# Exploring a nanobody interface with an MmcQ/YjbR family protein

The target is a putative DNA-binding protein of the MmcQ/YjbR family, from Lactobacillaceae.

Target sequence: MHRQELIDLVKLTTHSFEDYPFNTAHRQDKIIWTVMRRVTNQKIIALIFEKNDALMIDLKLTPDHGEIMRQRQGVYPGYHMNKTHWNNIIVNDTDLSKTELINMIKESDRLTS

The site spans strands and loops, and mixes aromatic and aliphatic side chains with charged ones. The binder is a nanobody that meets it with all three variable loops, CDR1 to CDR3.

Starting nanobody: QVQLQESGGGLVQAGDSLRLSCTTSGSIFKDSSMGWFRQAPGEEREFGASIDFDGDTNYADSVKGRFTISRDNAKNTVYLQMNSLKAEDTAVYYCAAGFLFAGRDLARYDYWGQGTQVTVSS

The predicted pose of the binder on its target:
Amino acid sequence: MHRQELIDLVKLTTHSFEDYPFNTAHRQDKIIWTVMRRVTNQKIIALIFEKNDALMIDLKLTPDHGEIMRQRQGVYPGYHMNKTHWNNIIVNDTDLSKTELINMIKESDRLTS
Amino acid sequence: QVQLQESGGGLVQAGDSLRLSCTTSGSIFKDSSMGWFRQAPGEEREFGASIDFDGDTNYADSVKGRFTISRDNAKNTVYLQMNSLKAEDTAVYYCAAGFLFAGRDLARYDYWGQGTQVTVSS
């Protein structure tokens, strides 16, 4: 799955748009952050970025659900997000099904509403 | 281009309350953690309180129950309500902003204000 396909999957799954608020020269990490925002209230549903040539998405889950999902391959505590609620998925190095990923995107949309 | 401006510092007596404000210029406020750090003379800068972009708060043990951090995204402003002030709270208070979640980790705050002096007499 390429970066644009993941962005489109989030848009198809939620009523969201992409935003690029963090691309200032002040930050050292050189990562291009795509912030997926809900159209109606502009809250962050997901972060999409590439780090060390790996495509990643951060999604909000309940703490209990996140703990379970972090037992799966390629699912880690959130990167630059609250680690209790946010989870980092290495999209092309996970054993998650596409259906499981879609359900996690829907949960993040619900929890950030 | 991002600037943080603290206000509301001053001289008060022990037991008094004081409210600090910090206004952020630029577009990053709603996506930032905001923090208040403090530095007494001869000491290192220490964590006081933080509020992340989605509203989760964190407090140093020394201020928990007395200080309340809050944010107003419409005004790009973070507040620190300081109640039951003690002489030990005397310090320069710094507002800081970090990318998304920064919590109590000073190294995650990229933007800093100039500070405002709070002096608590006994």

All structures and binding outcomes here come from computation, with nothing measured in the laboratory. Numbering runs sequentially along each chain and follows no antibody scheme. Each mutant is made from, and compared with, the best design so far, called the template. Substitutions are always in the binder.

## 1. R108K

Binder Arg108, in CDR3, lies near the target's like-charged Lys83. What happens with lysine in its place?

Result: Predicted affinity is about the same, and the starting design remains the template. Lys108 rests against target Tyr79, and binder Phe101 gains a backbone hydrogen bond to target His80. Keeping the positive charge may explain why so little changes.

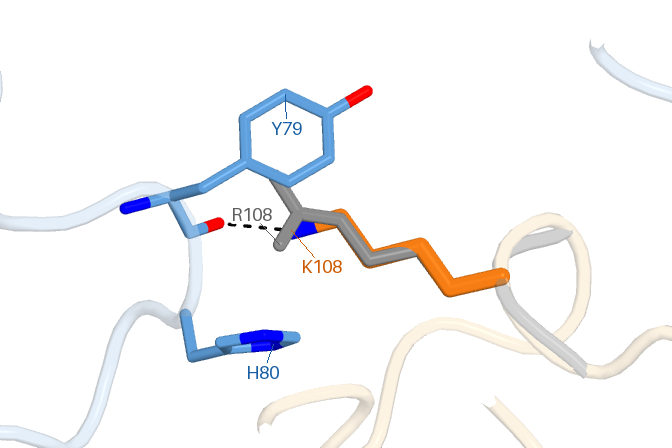
R108K near target Tyr79 and His80, with the old binder overlaid on the new pose, the old side chain gray, the new one orange and target residues blue. Each close-up shows one of several predicted models, with close polar atoms joined by dashes; some don't hold up in repeat predictions, and the text doesn't count them.

## 2. K30F/D110S

Binder Lys30, in CDR1, sits near another positive residue, target Arg37. Binder Asp110, in CDR3, touches target His26 and shares a backbone hydrogen bond with it. What does removing both charges do?

Result: The mutant is predicted to bind worse and is set aside. The model cannot place it reliably, so no contacts reveal which substitution is responsible.

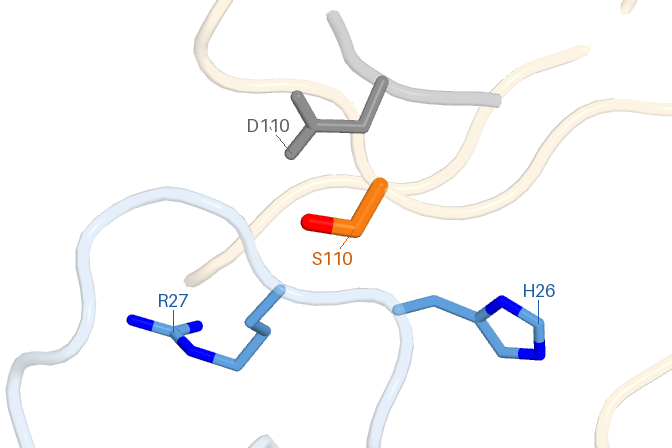
D110S beside target His26 and Arg27.

## 3. K30S/L100Y

Binder Lys30, near target Arg37, now becomes serine. Binder Leu100, in CDR3, lies against target Phe22, Leu47 and Met81 and becomes tyrosine. How does this pair fare?

Result: Predicted affinity falls, and the template stays. No dependable binding geometry emerges, and this mutant alone cannot separate the two substitutions.

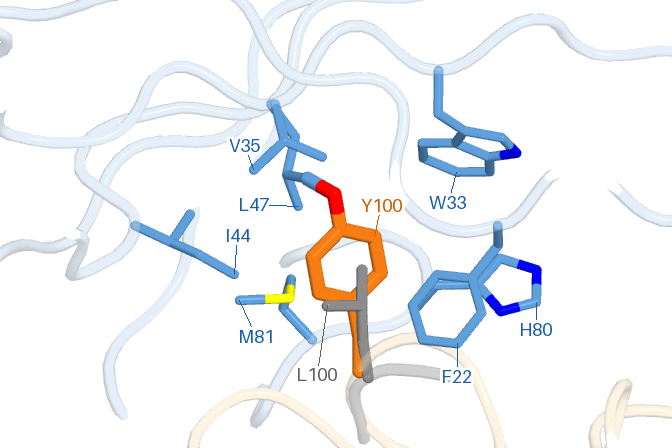
L100Y among target Phe22, Trp33, Leu47 and Met81.

## 4. L100Y

What if binder Lys30 stays, and only Leu100, with its nonpolar contacts to target Phe22, Leu47 and Met81, becomes tyrosine?

Result: The predicted effect is negative, and leucine is retained. With the complex poorly defined, the cause is open: this hydrophobic patch may disfavor either the larger ring or its hydroxyl.

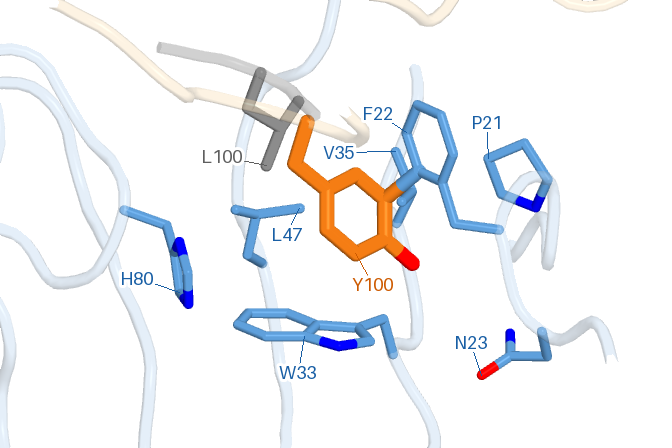
L100Y with target Phe22, Trp33, Val35 and Leu47.

## 5. D31N/L100S

Binder Asp31, in CDR1, touches target Phe22 and forms a salt bridge with Arg37. Binder Leu100 occupies the hydrophobic patch. What follows when they become asparagine and serine?

Result: The mutant is far less likely to bind, by the model, and is dropped. Its position on the target is uncertain. Losing a charge pair and losing nonpolar bulk could both contribute.

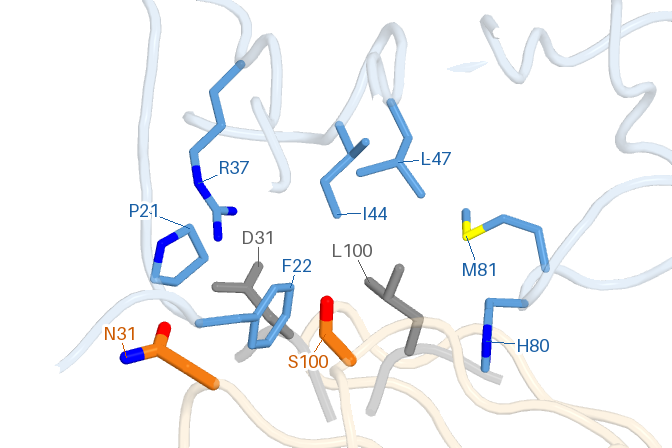
D31N/L100S near target Phe22, Arg37, Leu47 and Met81.

## 6. L100F/D110S

Binder Leu100, against target Phe22, Leu47 and Met81, becomes phenylalanine, while binder Asp110, against target His26, becomes serine. Which way does the prediction move?

Result: Predicted affinity rises, and L100F/D110S becomes the template. Phe100 keeps leucine's partners and also reaches target Trp33, Val35, Ile44 and His80. Ser110 only grazes target Gln28 and Asp29.

Elsewhere, binder Phe99 gains a backbone hydrogen bond to target His80, and binder Asp56 loses its hydrogen bond to target Asn82. Binder Asp31 now touches target Pro21 and approaches the like-charged Asp19. Fuller occupation of a hydrophobic pocket is a plausible explanation, although neither substitution is tested alone.

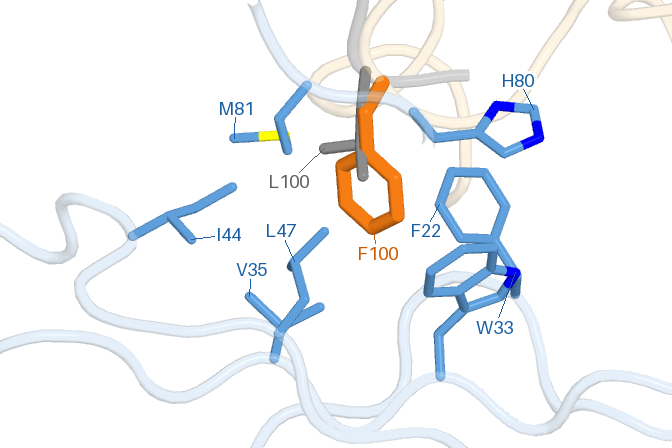
L100F among target Phe22, Trp33, Val35, Ile44, Leu47, His80 and Met81.

## 7. Y111R

Binder Tyr111, in CDR3, makes only glancing contact with target Phe22. What does arginine do here?

Result: The substitution is predicted to weaken binding and is not kept. No reliable complex emerges, and tyrosine's faint contact does not explain the loss.

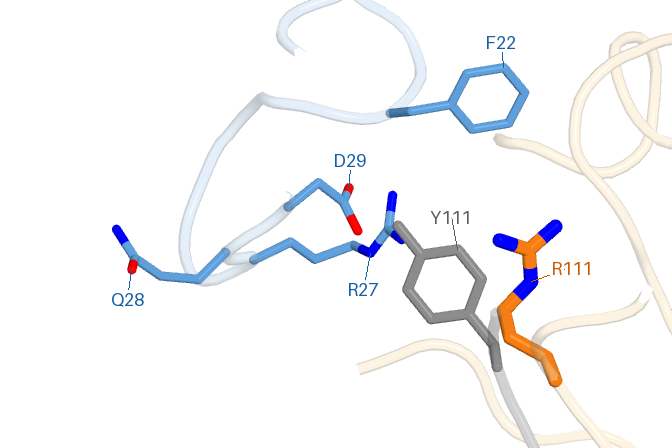
Y111R near target Phe22, Arg27, Gln28 and Asp29.

## 8. D31Y/R108Y

Binder Asp31 pairs with target Arg37 and touches Pro21 and Phe22. In this template, binder Arg108 lies against target His80 and hydrogen-bonds to it. What if both become tyrosine?

Result: Predicted affinity falls sharply, leaving the template unchanged. The model finds no convincing placement. Tyrosine cannot reproduce the salt bridge and may also disturb the contact with target His80, but the two effects cannot be separated.

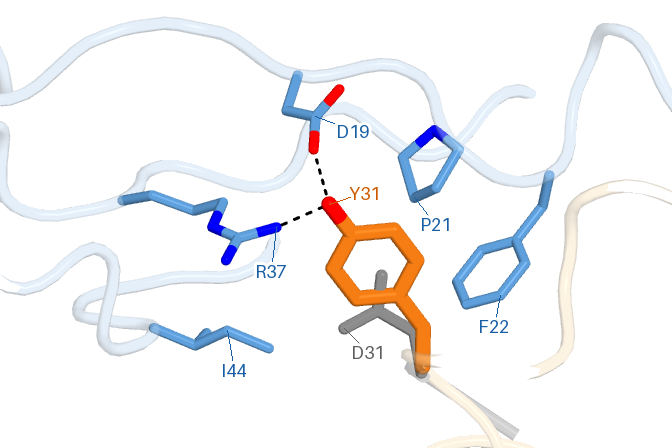
D31Y near target Asp19, Pro21, Phe22 and Arg37.

## 9. I28W/D54E

Binder Ile28, in CDR1, touches target Phe22. Binder Asp54, in CDR2, pairs with target Lys60 in the starting design but has no consistent partner in this template. What comes of enlarging both side chains?

Result: The mutant is predicted to bind far better, and both substitutions enter the template. Trp28 still touches target Phe22. Glu54 forms a salt bridge with target Lys60 and lies against Trp86, hydrogen-bonding to it. Binder Asp31 and Arg108 are no longer close to like charges, while binder Phe99 loses its backbone hydrogen bond.

Glutamate's extra methylene probably supplies reach, and tryptophan offers a broader packing surface. Their separate contributions are unknown.

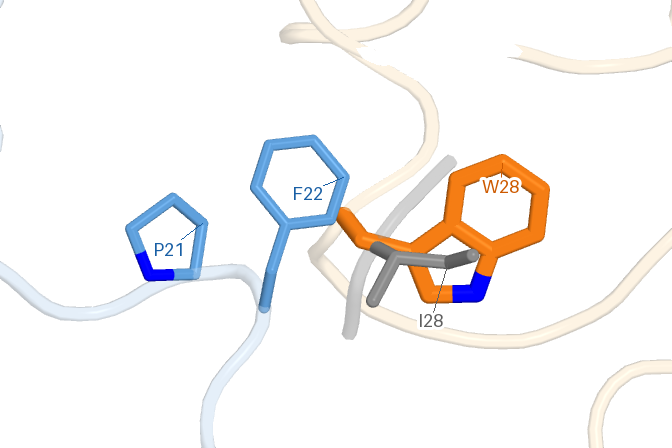
I28W beside target Pro21 and Phe22.

## 10. F100Y

Binder Phe100 fills the pocket that includes target Trp33, Val35, Ile44 and Leu47. What does adding one hydroxyl do?

Result: The predicted effect is strongly negative, so phenylalanine stays. The mutant has no well-defined bound position. Since the pocket accepts a phenyl ring, the hydroxyl is the likely problem: it adds length and is costly to bury without a hydrogen-bond partner.

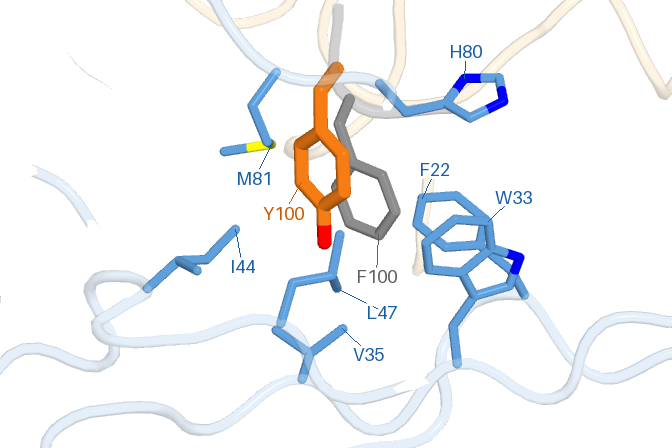
F100Y among target Trp33, Val35, Ile44 and Leu47.

## 11. D31H

Binder Asp31 rests on target Pro21 and Phe22 while pairing with Arg37. How does histidine compare?

Result: This mutant is predicted to bind far worse and is discarded. Its contacts cannot be assigned with confidence, but here position 31 is the only change. Loss of the negative charge facing target Arg37 is a likely cause, perhaps compounded by the ring's bulk.

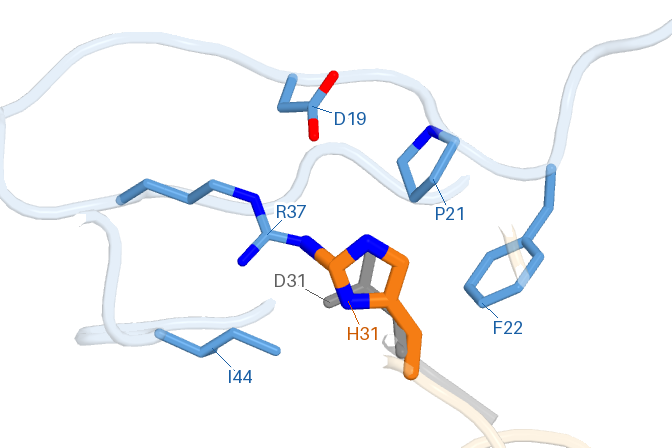
D31H near target Pro21, Phe22 and Arg37.

## 12. D56R/F100H

Binder Asp56, in CDR2, just brushes target Asn82, while binder Phe100 sits in the pocket. What happens when they become arginine and histidine?

Result: By the model, binding is far less likely, and neither substitution is kept. No trustworthy complex is obtained. Histidine's smaller, polar ring probably suits the pocket poorly, although the charge reversal at position 56 may also matter.

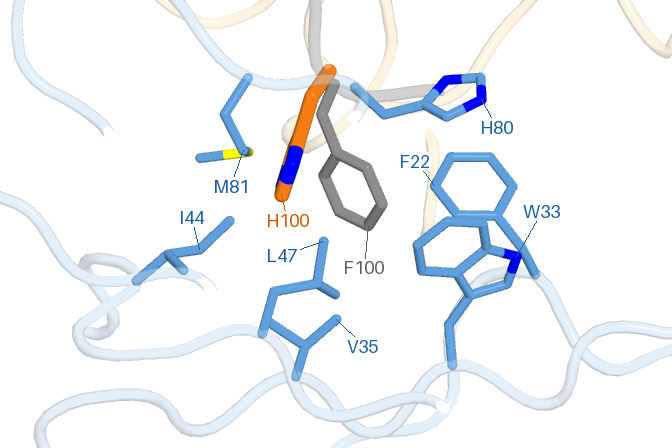
F100H among target Phe22, Trp33, Ile44 and Met81.

## 13. F99K

Binder Phe99, in CDR3, lies against target Phe22 and Asp29. What is the effect of exchanging its ring for lysine?

Result: The substitution is predicted to strengthen binding and joins the template. Lys99 keeps both contacts, adds target Trp33 and forms a salt bridge with Asp29. Binder Tyr111 now rests on target Arg27, and binder Asp31 is again near target Asp19.

Lysine seems to suit this mixed surface because its hydrocarbon stem can lie along aromatic rings while its charged tip meets the acid.

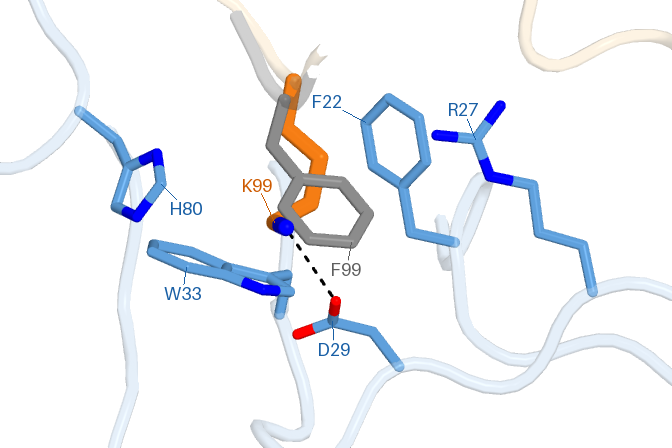
F99K near target Phe22, Asp29 and Trp33.

## 14. F100S/F101I

Next to the pocket-filling Phe100, binder Phe101 touches target Met81 and Asn82 and makes a main-chain hydrogen bond with His80. How do serine and isoleucine perform in their places?

Result: Predicted affinity falls steeply, and the template stands. The model cannot settle on a placement. Serine would leave much of the pocket empty, though isoleucine may share responsibility.

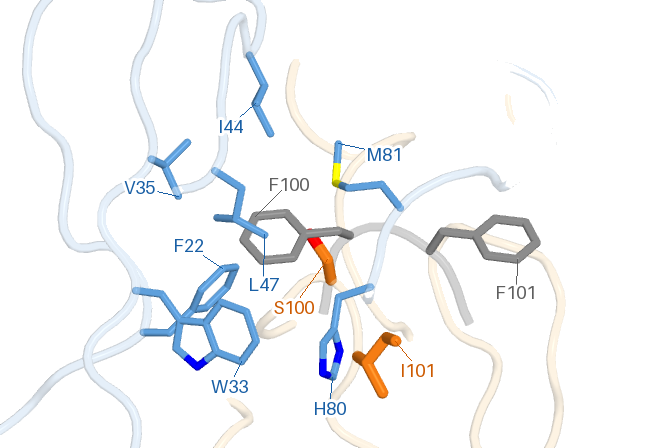
F100S/F101I with target Phe22, Trp33, His80 and Met81.

## 15. F100Y

Binder Phe100 still spans the pocket from target Phe22 to Met81, but now has Lys99 as its neighbor. How does tyrosine fare in this setting?

Result: The mutant is again predicted to bind far worse and is dropped. This time the model shows a shifted binder. Tyr100 keeps the other pocket contacts but loses target His80 and Met81. Binder Phe53 loses its packing against target Met81, as does binder Lys99 against target Asp29, while binder Phe101 reaches target Trp86. Accommodating the hydroxyl appears to disturb the wider interface.

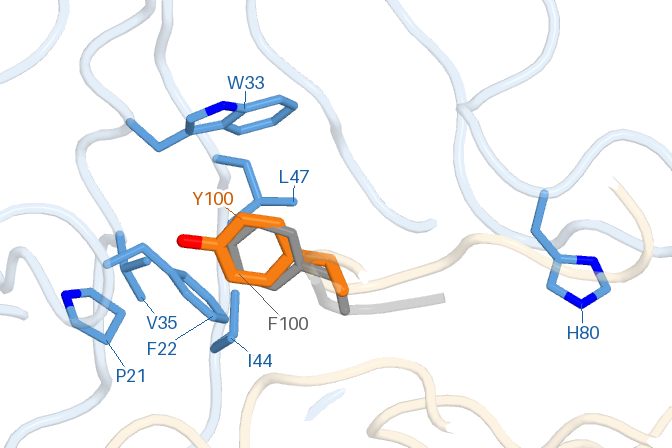
F100Y with target Phe22, Trp33, Val35, Ile44 and Leu47.

## 16. W28Y

Binder Trp28 now lies against target Phe22 and Arg27. What does a different aromatic side chain do?

Result: The predicted effect is negative, and tryptophan is retained. Tyr28 touches target Pro21 and Thr24 instead. Binder Arg108 comes near target Lys83, and binder Asp31 moves away from target Asp19. The broader indole may be better able to span target Phe22 and Arg27.

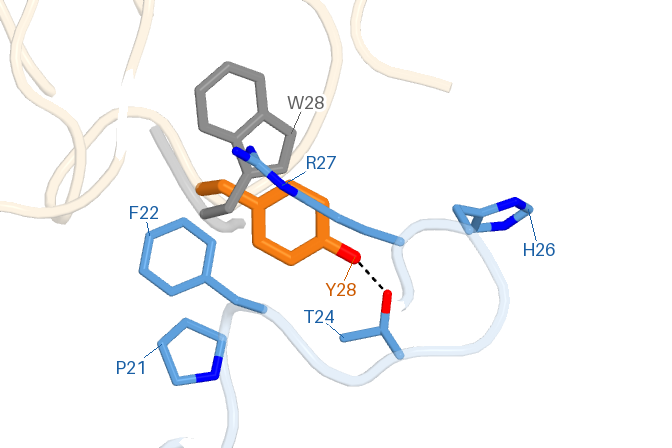
W28Y near target Pro21, Phe22, Thr24 and Arg27.

## 17. K99R/F101N

Binder Lys99 pairs with target Asp29, and binder Phe101 covers target Met81 and Asn82. What changes with arginine and asparagine?

Result: The pair is predicted to weaken binding and is not carried forward. Arg99 keeps the salt bridge and touches target His80, but approaches the positive Arg27. Asn101 retains the main-chain hydrogen bond while losing contact with target Asn82. Charge repulsion, reduced packing or both could be responsible.

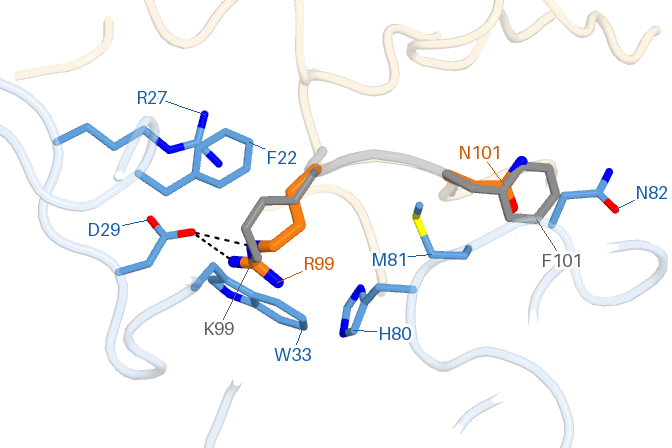
K99R/F101N near target Arg27, Asp29, His80, Met81 and Asn82.

## 18. D31V/F101S

Binder Asp31, the partner of target Arg37, becomes valine. Binder Phe101, against target Met81 and Asn82, becomes serine. What is the net effect?

Result: The mutant is less likely to bind, by the model, so the template stays. Val31 touches target Pro21, Phe22 and Ile44 but forms no salt bridge. Ser101 keeps the main-chain bond to target His80 and hydrogen-bonds to the backbone of Asn82, while binder Lys30 gains a hydrogen bond to target Gln42. These additions apparently fail to offset the lost charge pair and aromatic surface.

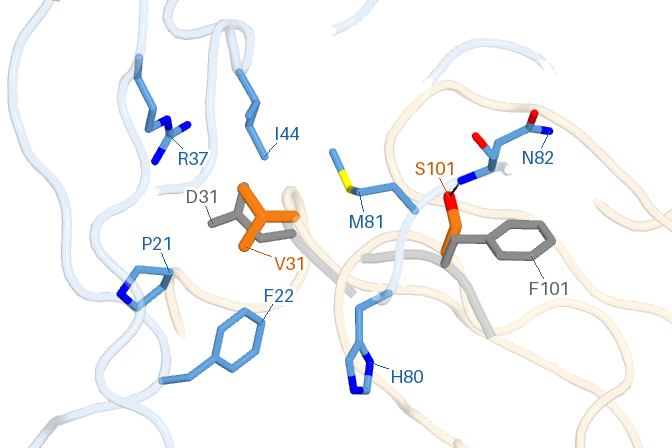
D31V/F101S near target Phe22, Arg37, Ile44, His80 and Asn82.

## 19. G98L

Binder Gly98, in CDR3, has no persistent contact with the target. What happens when it acquires a leucine side chain?

Result: Predicted affinity falls greatly, and glycine stays. Leu98 also finds no steady partner, yet binder Phe53 loses target Trp86 and binder Arg108 loses target His80. The effect is probably indirect: the loop may need glycine's small size or backbone freedom.

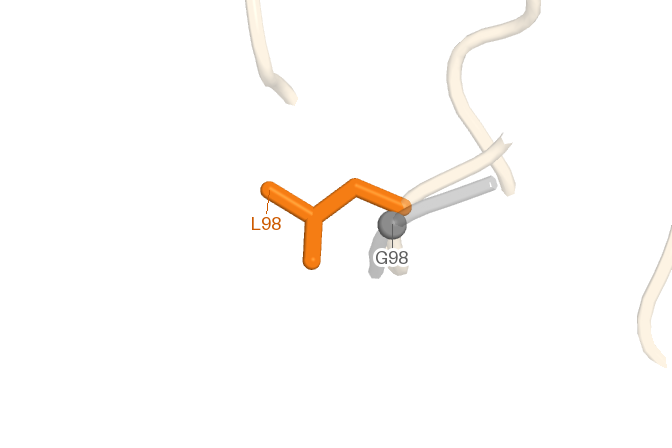
G98L, with no target residue close enough to be drawn.

## What this target wants from a binder

The best design is mutant 13, which carries I28W/D54E/F99K/L100F/D110S. It is predicted to bind far better than the starting nanobody, and its interface is modelled with confidence.

Final sequence: QVQLQESGGGLVQAGDSLRLSCTTSGSWFKDSSMGWFRQAPGEEREFGASIDFEGDTNYADSVKGRFTISRDNAKNTVYLQMNSLKAEDTAVYYCAAGKFFAGRDLARYSYWGQGTQVTVSS

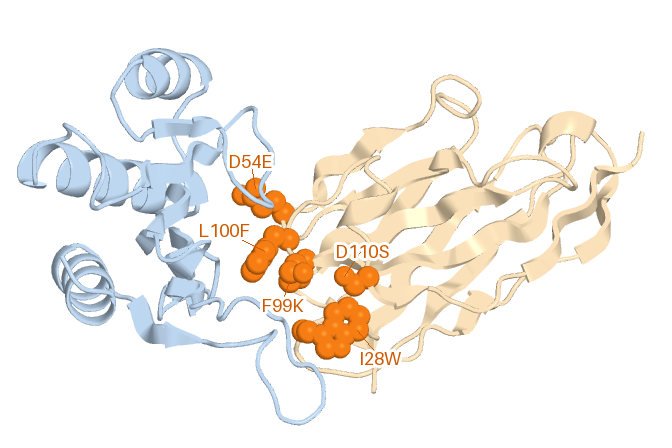
The final complex, with the target pale blue, the binder pale orange and side chains that differ from the start shown as orange spheres.

The predictions favor phenylalanine at binder position 100, filling the pocket formed by target Phe22, Trp33, Val35, Ile44, Leu47, His80 and Met81. Other binder aromatics surround it: Trp28 on target Phe22 and Arg27, Phe101 on target Met81 and Asn82, and Phe53 on target Ile44, Met81 and Trp86. Of these three positions, only 28 is varied alone.

They also favor complementary charges around this core: binder Asp31 with target Arg37, binder Lys99 with target Asp29, and binder Glu54 with target Lys60. Single substitutions support the first two pairs, whereas Glu54 arrives together with Trp28.

The predictions disfavor tyrosine at binder position 100, and probably other polar residues there, as well as loss of the acid at 31, tyrosine in place of Trp28 and arginine at 111. They favor keeping glycine at 98, where added bulk appears to disturb contacts made by other residues.